Designing a minibinder against a TetR-type protein from Microbacteriaceae

How do you hold a surface that is mostly oily but also carries charge? That is the problem posed by our target, an HTH tetR-type domain-containing protein from Microbacteriaceae. Its largely helical site mixes leucine, valine, alanine and glycine with positively charged arginines. The structures and outcomes here all come from computer prediction, not from any assay.

The target sequence: MVIDAAASVFARHGLARTSLQSIADATGYSKAGLIHHFASKQAIFDATVDECRGELGRIIDRVLPVAQGDERDRYAIELLVDLALTRPGLVTLIVSGSTPLGADNGTPVFAAITDPLFRAFGVTPESSSPTRYIEVVGALAALSVLALNAHQLDEVTAWRADIVRTSLAALGHCA

The starting binder, a 75-residue helical design: SSSSSSSDDEEVEAKLKRLQELLEEIKEAAKSPDFDKDEMDALVAEFARVFAELIVEHGVSFSEILDYLRDFLKQ

Predicted starting complex, target first:
């Protein structure tokens, strides 16, 4: 769909470097076709942000009732991997827009969406250990790329268990 | 040679190349019906670690790494 394809393009290039033509090319739509539904590149970006907010918000709402620890990590990873395998464009955009993984490319609106996810993993400005910070950054980056690759290869079912297991191992869990 | 940033650029390039090689090894290992689970876990652990080093130690954004890996992510 337009939203998922646009999210993939934004994840690679950011809002500023993405053109309407590049989104059209990724979706198979003409620019005229896109403009009938979205008034501008900004409108498409805002729609991708809203979709990311919705999906990530539903995950966080399900994760936060679980006490912080290994069980919460497992539940959060399973939900994120399932989203990444079905809608990899959204997850790559979420990761690329986050403060820890976006370097200076993040935006305040994406920081507000993604900071609660990192807090759910125990990563905050005041309390995360350097080890935990690195483990979470590495796990999220790796799972998003591996899930994107599994989706593109049509190997979603075959790879799911391996991506979940290895993401948890990256967080320091025992197999 | 005489530039300090040249040494960091070389480390980044080596880590990007290593990340690409690890992704290829993971993909090849996943094709084997009897792959060694411990070998797969070690490959992914290194993949995640190198990814985190690029981001945390070198300030390379996730988007830049994703773009570098483009050929292996199949459009």
């Amino acid at each position: 769909m337009v939203i998922d394809a646009a999210a993939s393009v934004f994840a690679r290039h950011g809002l500023a470097r993405t053109s309407l033509q590049s989104i059209a090319d990724a979706t198979g739509y003409s620019k005229a076709g896109l403009i009938h539904h979205f008034a501008s590149k900004q409108a498409i970006f805002d729609a991708t942000v809203d979709e990311c907010r919705g999906e990530l918000g539903r995950i966080i709402d399900r994760v936060l009732p679980v006490a912080q620890g290994d069980e919460r990590d497992r539940y959060a990873i399973e939900l994120l991997v399932d989203l990444a395998l079905t809608r990899p464009g959204l997850v790559t955009l979420i990761v690329s827009g986050s403060t820890p993984l976006g370097a200076d490319n993040g935006t305040p609106v994406f920081a507000a969406i993604t900071d609660p996810l990192f807090r759910a993993f125990g990563v905050t400005p005041e309390s995360s250990s350097p080890t935990r910070y690195i483990e979470v950054v590495g796990a999220l980056a790796a799972l998003s790329v591996l899930a994107l690759n599994a989706h593109q290869l049509d190997e979603v079912t075959a790879w799911r268990a391996d991506i979940v297991r290895t993401s948890l191992a990256a967080l320091g869990h025992c197999a | 040679s005489s530039s300090s940033s040249s040494s960091d650029d070389e480390e980044v390039e080596a880590k990007l190349k290593r990340l690409q090689e690890l992704l290829e090894e993971i993909k090849e290992a996943a094709k084997s019906p009897d792959f060694d689970k411990d070998e797969m876990d070690a490959l992914v652990a290194e993949f995640a670690r190198v990814f985190a080093e690029l981001i945390v130690e070198h300030g390379v954004s996730f988007s830049e790494i994703l773009d570098y890996l483009r050929d292996f992510l199949k459009q």

Each step alters the best design so far, which we call the parent. Changes are always in the binder, and the residues they touch belong to the target.

1. We begin with I55->V in the binder's second helix, where isoleucine packs against target L101 and V137. The variant is predicted to be far inferior to the parent at binding the target. It has no reliable placement, so we cannot read its contacts, but valine is a carbon shorter and may fail to span the gap. The parent stays.

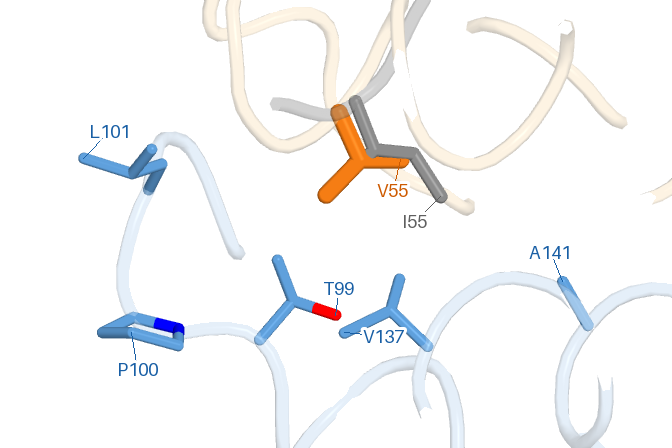
I55->V near target L101 and V137, with the old side chain in gray, the new one in orange and target residues in blue. Dashes in these pictures mark polar contacts in a single prediction; the text follows the consensus of the predictions, so the two can differ.

2. Next comes L66->R/F72->L in the third helix. L66 rests on target A11, R12 and T92, while F72 has no steady partner. Modelled binding drops sharply, and no convincing complex forms. Replacing a fitted leucine with a positive charge beside target R12 is a plausible cause, although we cannot separate the two changes. Neither is kept.

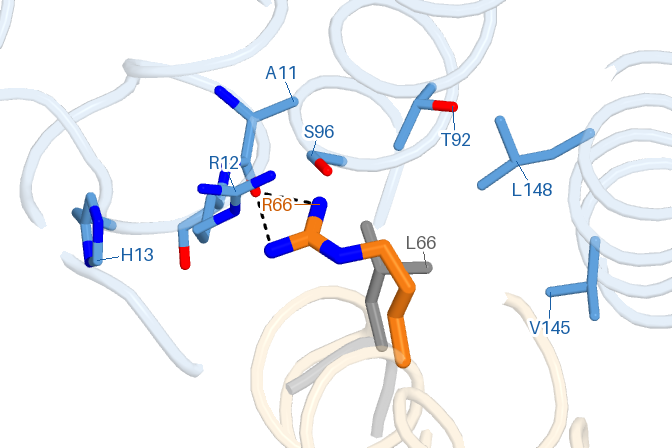
L66->R with target A11, R12 and T92.

3. Now F47->Y, at a second-helix ring that lies on target A142, V145 and L146. The prediction classes this change as strongly affinity-lowering, and leaves the binder's position uncertain. Tyrosine adds only a hydroxyl, but that group needs room and a hydrogen-bond partner, which this nonpolar patch probably cannot offer. We keep phenylalanine.

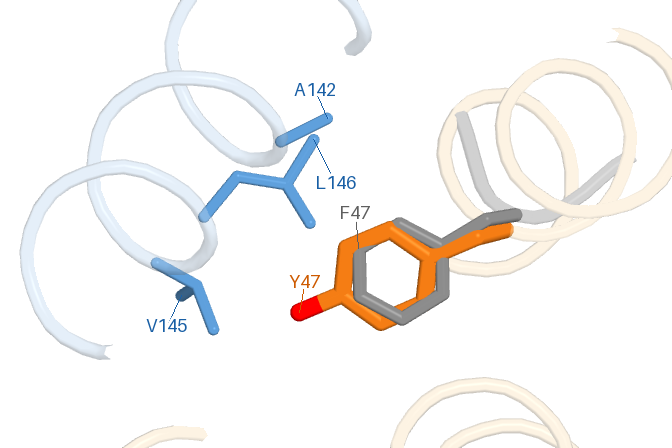
F47->Y with target A142, V145 and L146.

4. Earlier in that helix, D41->W replaces an aspartate that forms a salt bridge with target R165. In this variant, the binder's computed hold on the target is much weaker, with no dependable binding arrangement. Tryptophan removes the negative charge and adds considerable bulk, and either could upset a close pairing with arginine. Aspartate stays.

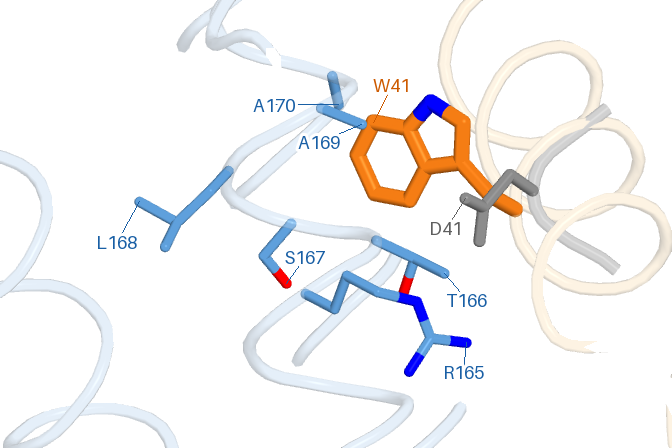
D41->W near target R165 and T166, with the variant overlaid on the earlier design's pose.

5. At the binder's tail we have L73->I/K74->N. L73 packs on target N149 and makes a backbone hydrogen bond to Q152, which K74 only grazes. The pair is predicted to make a tighter binder than the parent. I73 now packs on target L148, N74 still skims Q152, and binder A48 loses contact with target G138. Leucine may be a better partner for a nonpolar side chain than asparagine is, but neither change can claim the credit alone. Both carry forward.

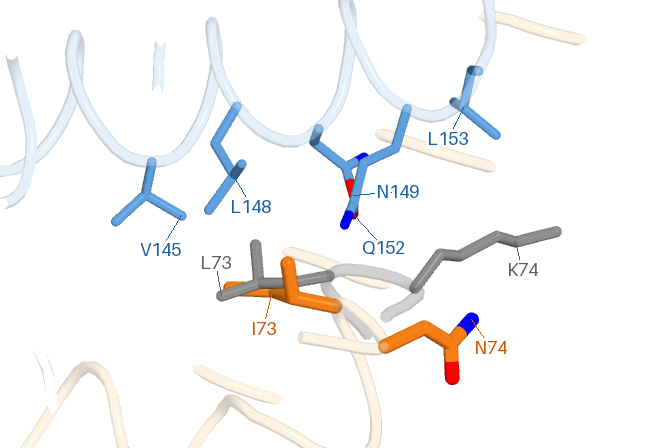
L73->I/K74->N with target L148, N149 and Q152.

6. Consider R70->V in the third helix, where arginine lies against target R12, positive charge beside positive charge. In predicted binding, the variant is superior to the parent. Valine still packs on R12, so the likely benefit is that it removes the repulsion while preserving contact. Arginine has a hydrocarbon stem that can suit a nonpolar neighbor. This becomes the parent.

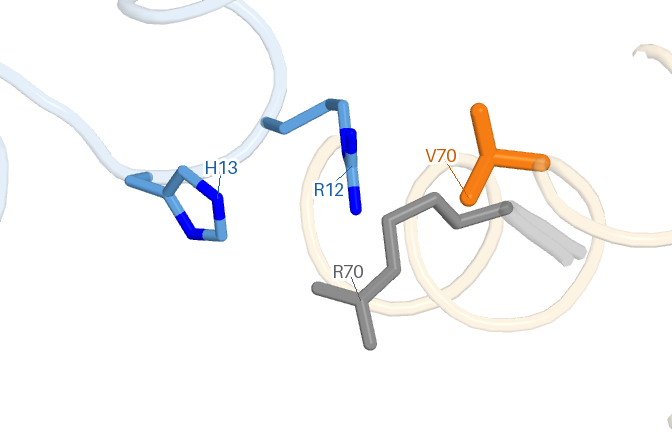
R70->V with target R12 and H13.

7. With A52->G, we alter a second-helix alanine that only brushes target I134, V137 and G138. Binding falls steeply, according to the model. Glycine brushes the same residues, so the contacts do not explain the result. Glycine's flexibility may destabilize the helix, or the methyl group may be an exact fit here. Alanine stays.

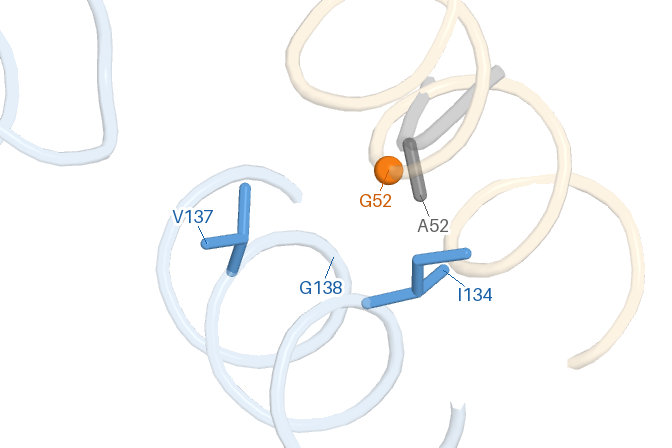
A52->G with target I134, V137 and G138.

8. We return to I55->V, now in the updated parent, where isoleucine still packs on target L101 and V137. Once more the change is computed to be strongly affinity-lowering. This time we can see valine touching both partners, while binder F47 loses target L146 and binder V56 loses target V137. The shorter side chain perhaps alters how the whole helix sits. We keep isoleucine.

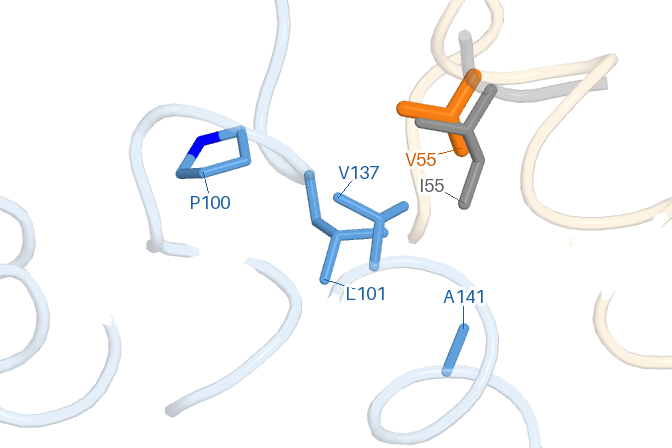
I55->V with target P100, L101 and V137.

9. A52->V/V56->I enlarges side chains a helical turn apart. A52 lightly touches target I134, V137 and G138, and V56 packs on Y133, I134 and V137. The variant's predicted hold on the target is far weaker. V52 only skims I134 and G138, and I56 merely grazes Y133. Extra bulk may prop the helix away from the target, though we cannot tell which change is responsible. Both are discarded.

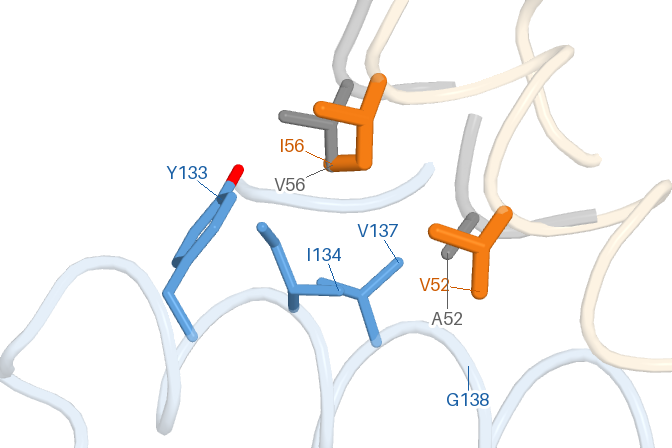
A52->V/V56->I with target Y133, I134, V137 and G138.

10. K37->Y/L66->P involves two helices. K37 packs against target R165 despite their like charges, and L66 sits on target A11, R12 and T92. We get what is predicted to be a much looser binder, with no well-defined position on the target. Proline is the natural suspect, since it disrupts helices and cannot reproduce leucine's packing, but tyrosine's effect remains unknown. The parent stays.

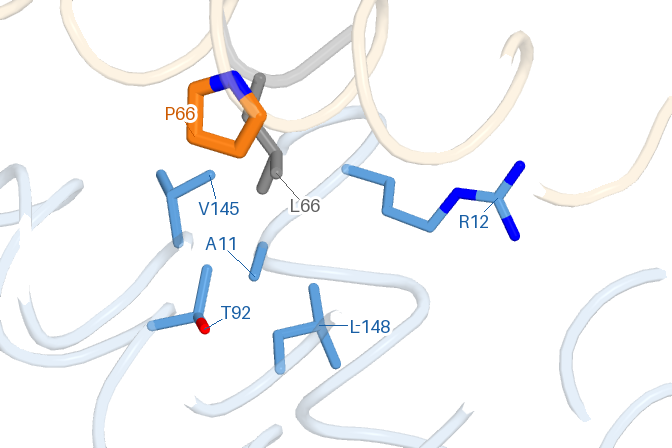
L66->P with target A11, R12 and T92.

11. F51->V replaces a second-helix ring that covers target A141 and V145. For binding the target, the model rates this far inferior to the parent. Valine reaches A141 but not V145. Elsewhere, binder F47 loses target L146, binder V56 loses target V137, and binder F62 loses target T92. The ring seems to fill a space on which the surrounding packing depends, and we keep it.

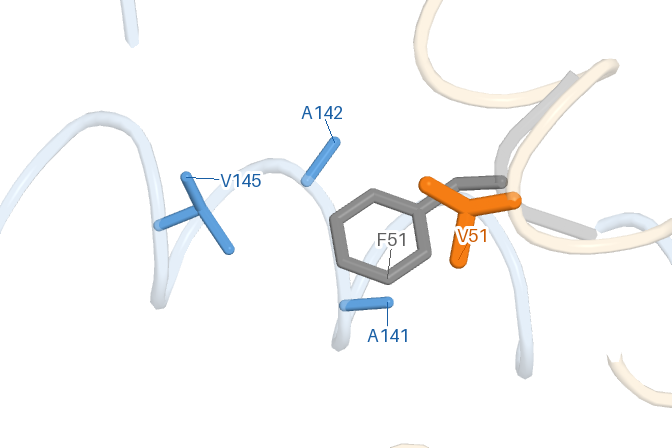
F51->V with target A141, A142 and V145.

12. L66->I swaps one isomer for another against target A11, R12 and T92. Computed binding drops a long way. Isoleucine retains R12 but misses A11 and T92, and binder F47 loses target L146. Since size and greasiness are the same, shape is the probable issue: isoleucine branches closer to the backbone. A need for leucine's shape would also fit the arginine and proline variants. Leucine stays.

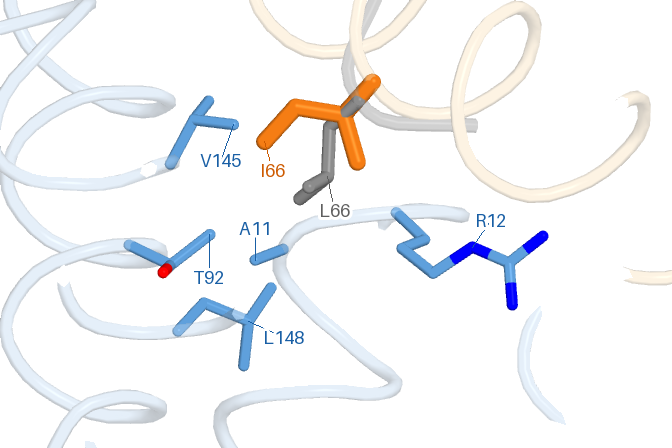
L66->I with target A11, R12 and T92.

13. Near the start of the second helix comes M40->F, where methionine hardly reaches target R165. The prediction marks this change as affinity-enhancing. Phenylalanine packs on target D162 and T166, and neighboring binder D41 gains contact with T166 too. The broad, rigid ring probably covers surface that methionine leaves unused. This is our new parent.

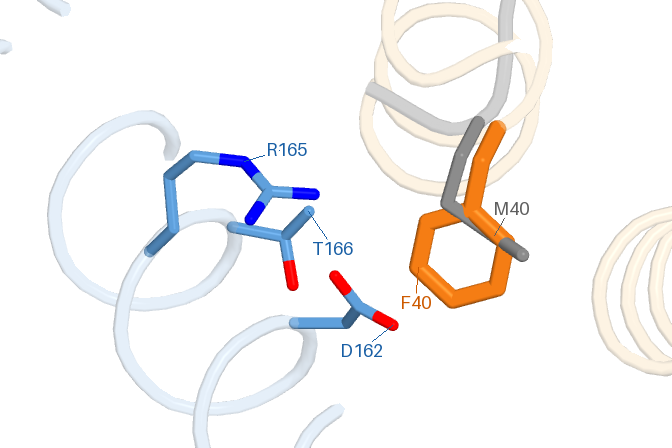
M40->F with target D162, R165 and T166.

14. In A30->M/D67->N, the first-helix alanine packs on target W159, and the third-helix aspartate forms a salt bridge with target R12. The variant's modelled hold on the target is essentially unchanged. M30 keeps W159 and adds D162, while N67 meets R12 through a hydrogen bond instead. Added packing might offset the lost charge pair, or both changes might matter little. We stay with the parent.

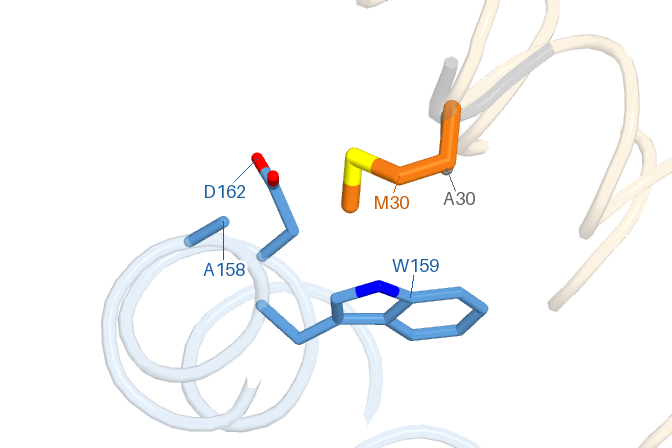
A30->M with target A158, W159 and D162.

15. D41->E lengthens an acid that pairs with target R165 and packs on T166. Relative to the parent, this is expected to give a far looser binder. Glutamate keeps the T166 contact but loses the salt bridge, even though its charge is the same. Taken with the tryptophan variant, this suggests that the position needs a negative charge at just aspartate's reach. We keep aspartate.

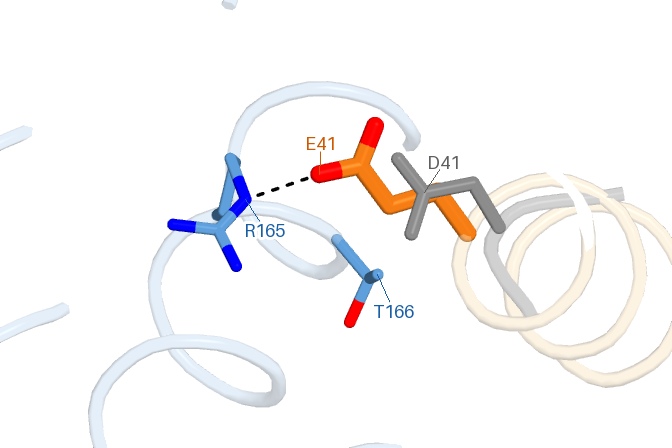
D41->E with target R165 and T166.

16. F62->S sits early in the third helix. Phenylalanine nestles among target T92, V95, S96, L101, A141 and V145, and its backbone hydrogen-bonds to that of L101. In predicted binding, the variant is greatly inferior to the parent, and it finds no trustworthy placement. A small polar serine presumably leaves this mostly nonpolar pocket empty. The ring stays.

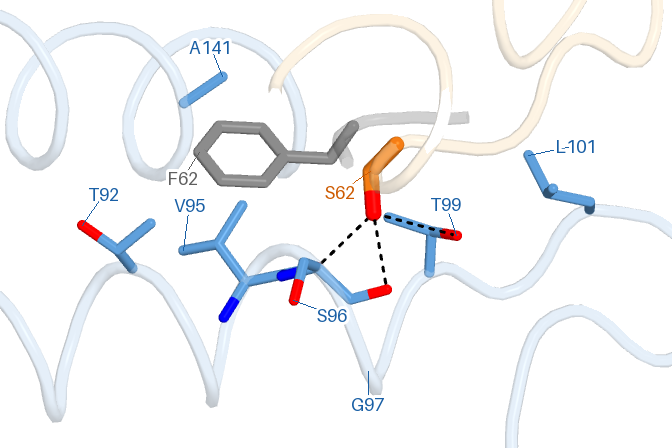
F62->S with target T92, V95, S96, L101 and A141.

17. K37->R changes the lysine that packs against the like-charged target R165. Binding holds about steady, according to the model. Arginine makes the same contact with the same charge mismatch, which probably explains the similar result. Binder L23 picks up target N149, with no clear benefit. The change is not carried forward.

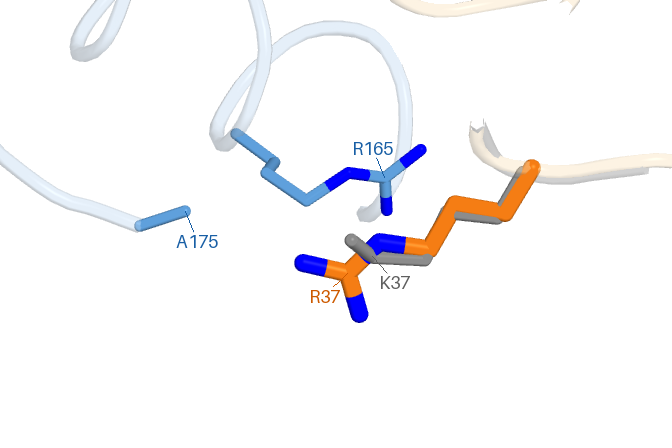
K37->R with target R165 and A175.

The best design is therefore the one from step 13, carrying M40->F/R70->V/L73->I/K74->N. It is predicted to bind far better than the starting design, with a confidently modelled interface.

Its sequence: SSSSSSSDDEEVEAKLKRLQELLEEIKEAAKSPDFDKDEFDALVAEFARVFAELIVEHGVSFSEILDYLVDFINQ

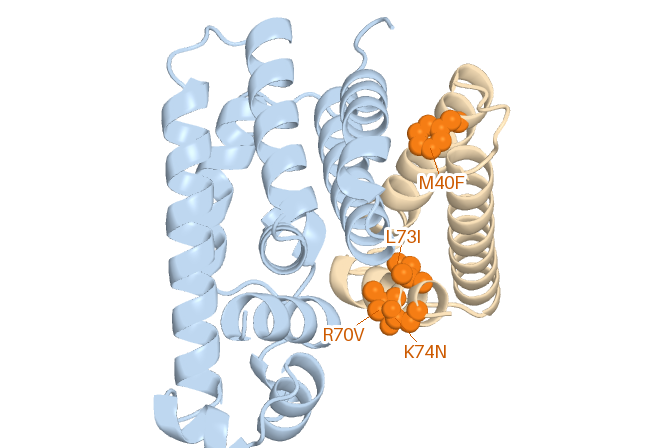
The final complex, with the target in pale blue, the binder in pale orange and side chains that differ from the start as orange spheres.

So what does this target want? The predictions favor a closely fitted nonpolar core. Binder F62 fills the pocket around target V95 and L101, F47 and F51 lie over the target helix from A141 to V145, and I55 spans target L101 and V137. Binder L66 meets target A11, R12 and T92, apparently needing leucine's particular shape. Beside this core, the small A52 and V56 are favored as they stand. Binder I26, A30 and V44 add packing around target L146 and W159, although none is varied alone.

At the edges, the predictions favor a short acid at binder position 41 for target R165, an aromatic ring at 40 over target D162 and T166, and neutral valine at 70 against target R12. Lysine and arginine serve about equally at 37. The tail's I73 and N74 are supported only as a pair, and the contact of I73 with target L148 does not persist in the final model.

What should we avoid? The predictions argue against shrinking the core side chains, adding a hydroxyl at binder position 47, placing glycine at 52, keeping a positive charge at 70, or moving the acid at 41 out of reach of its partner. Above all, do not assume that a similar residue is a safe one: valine for I55, isoleucine for L66 and glutamate for D41 each bring a large loss in predicted binding.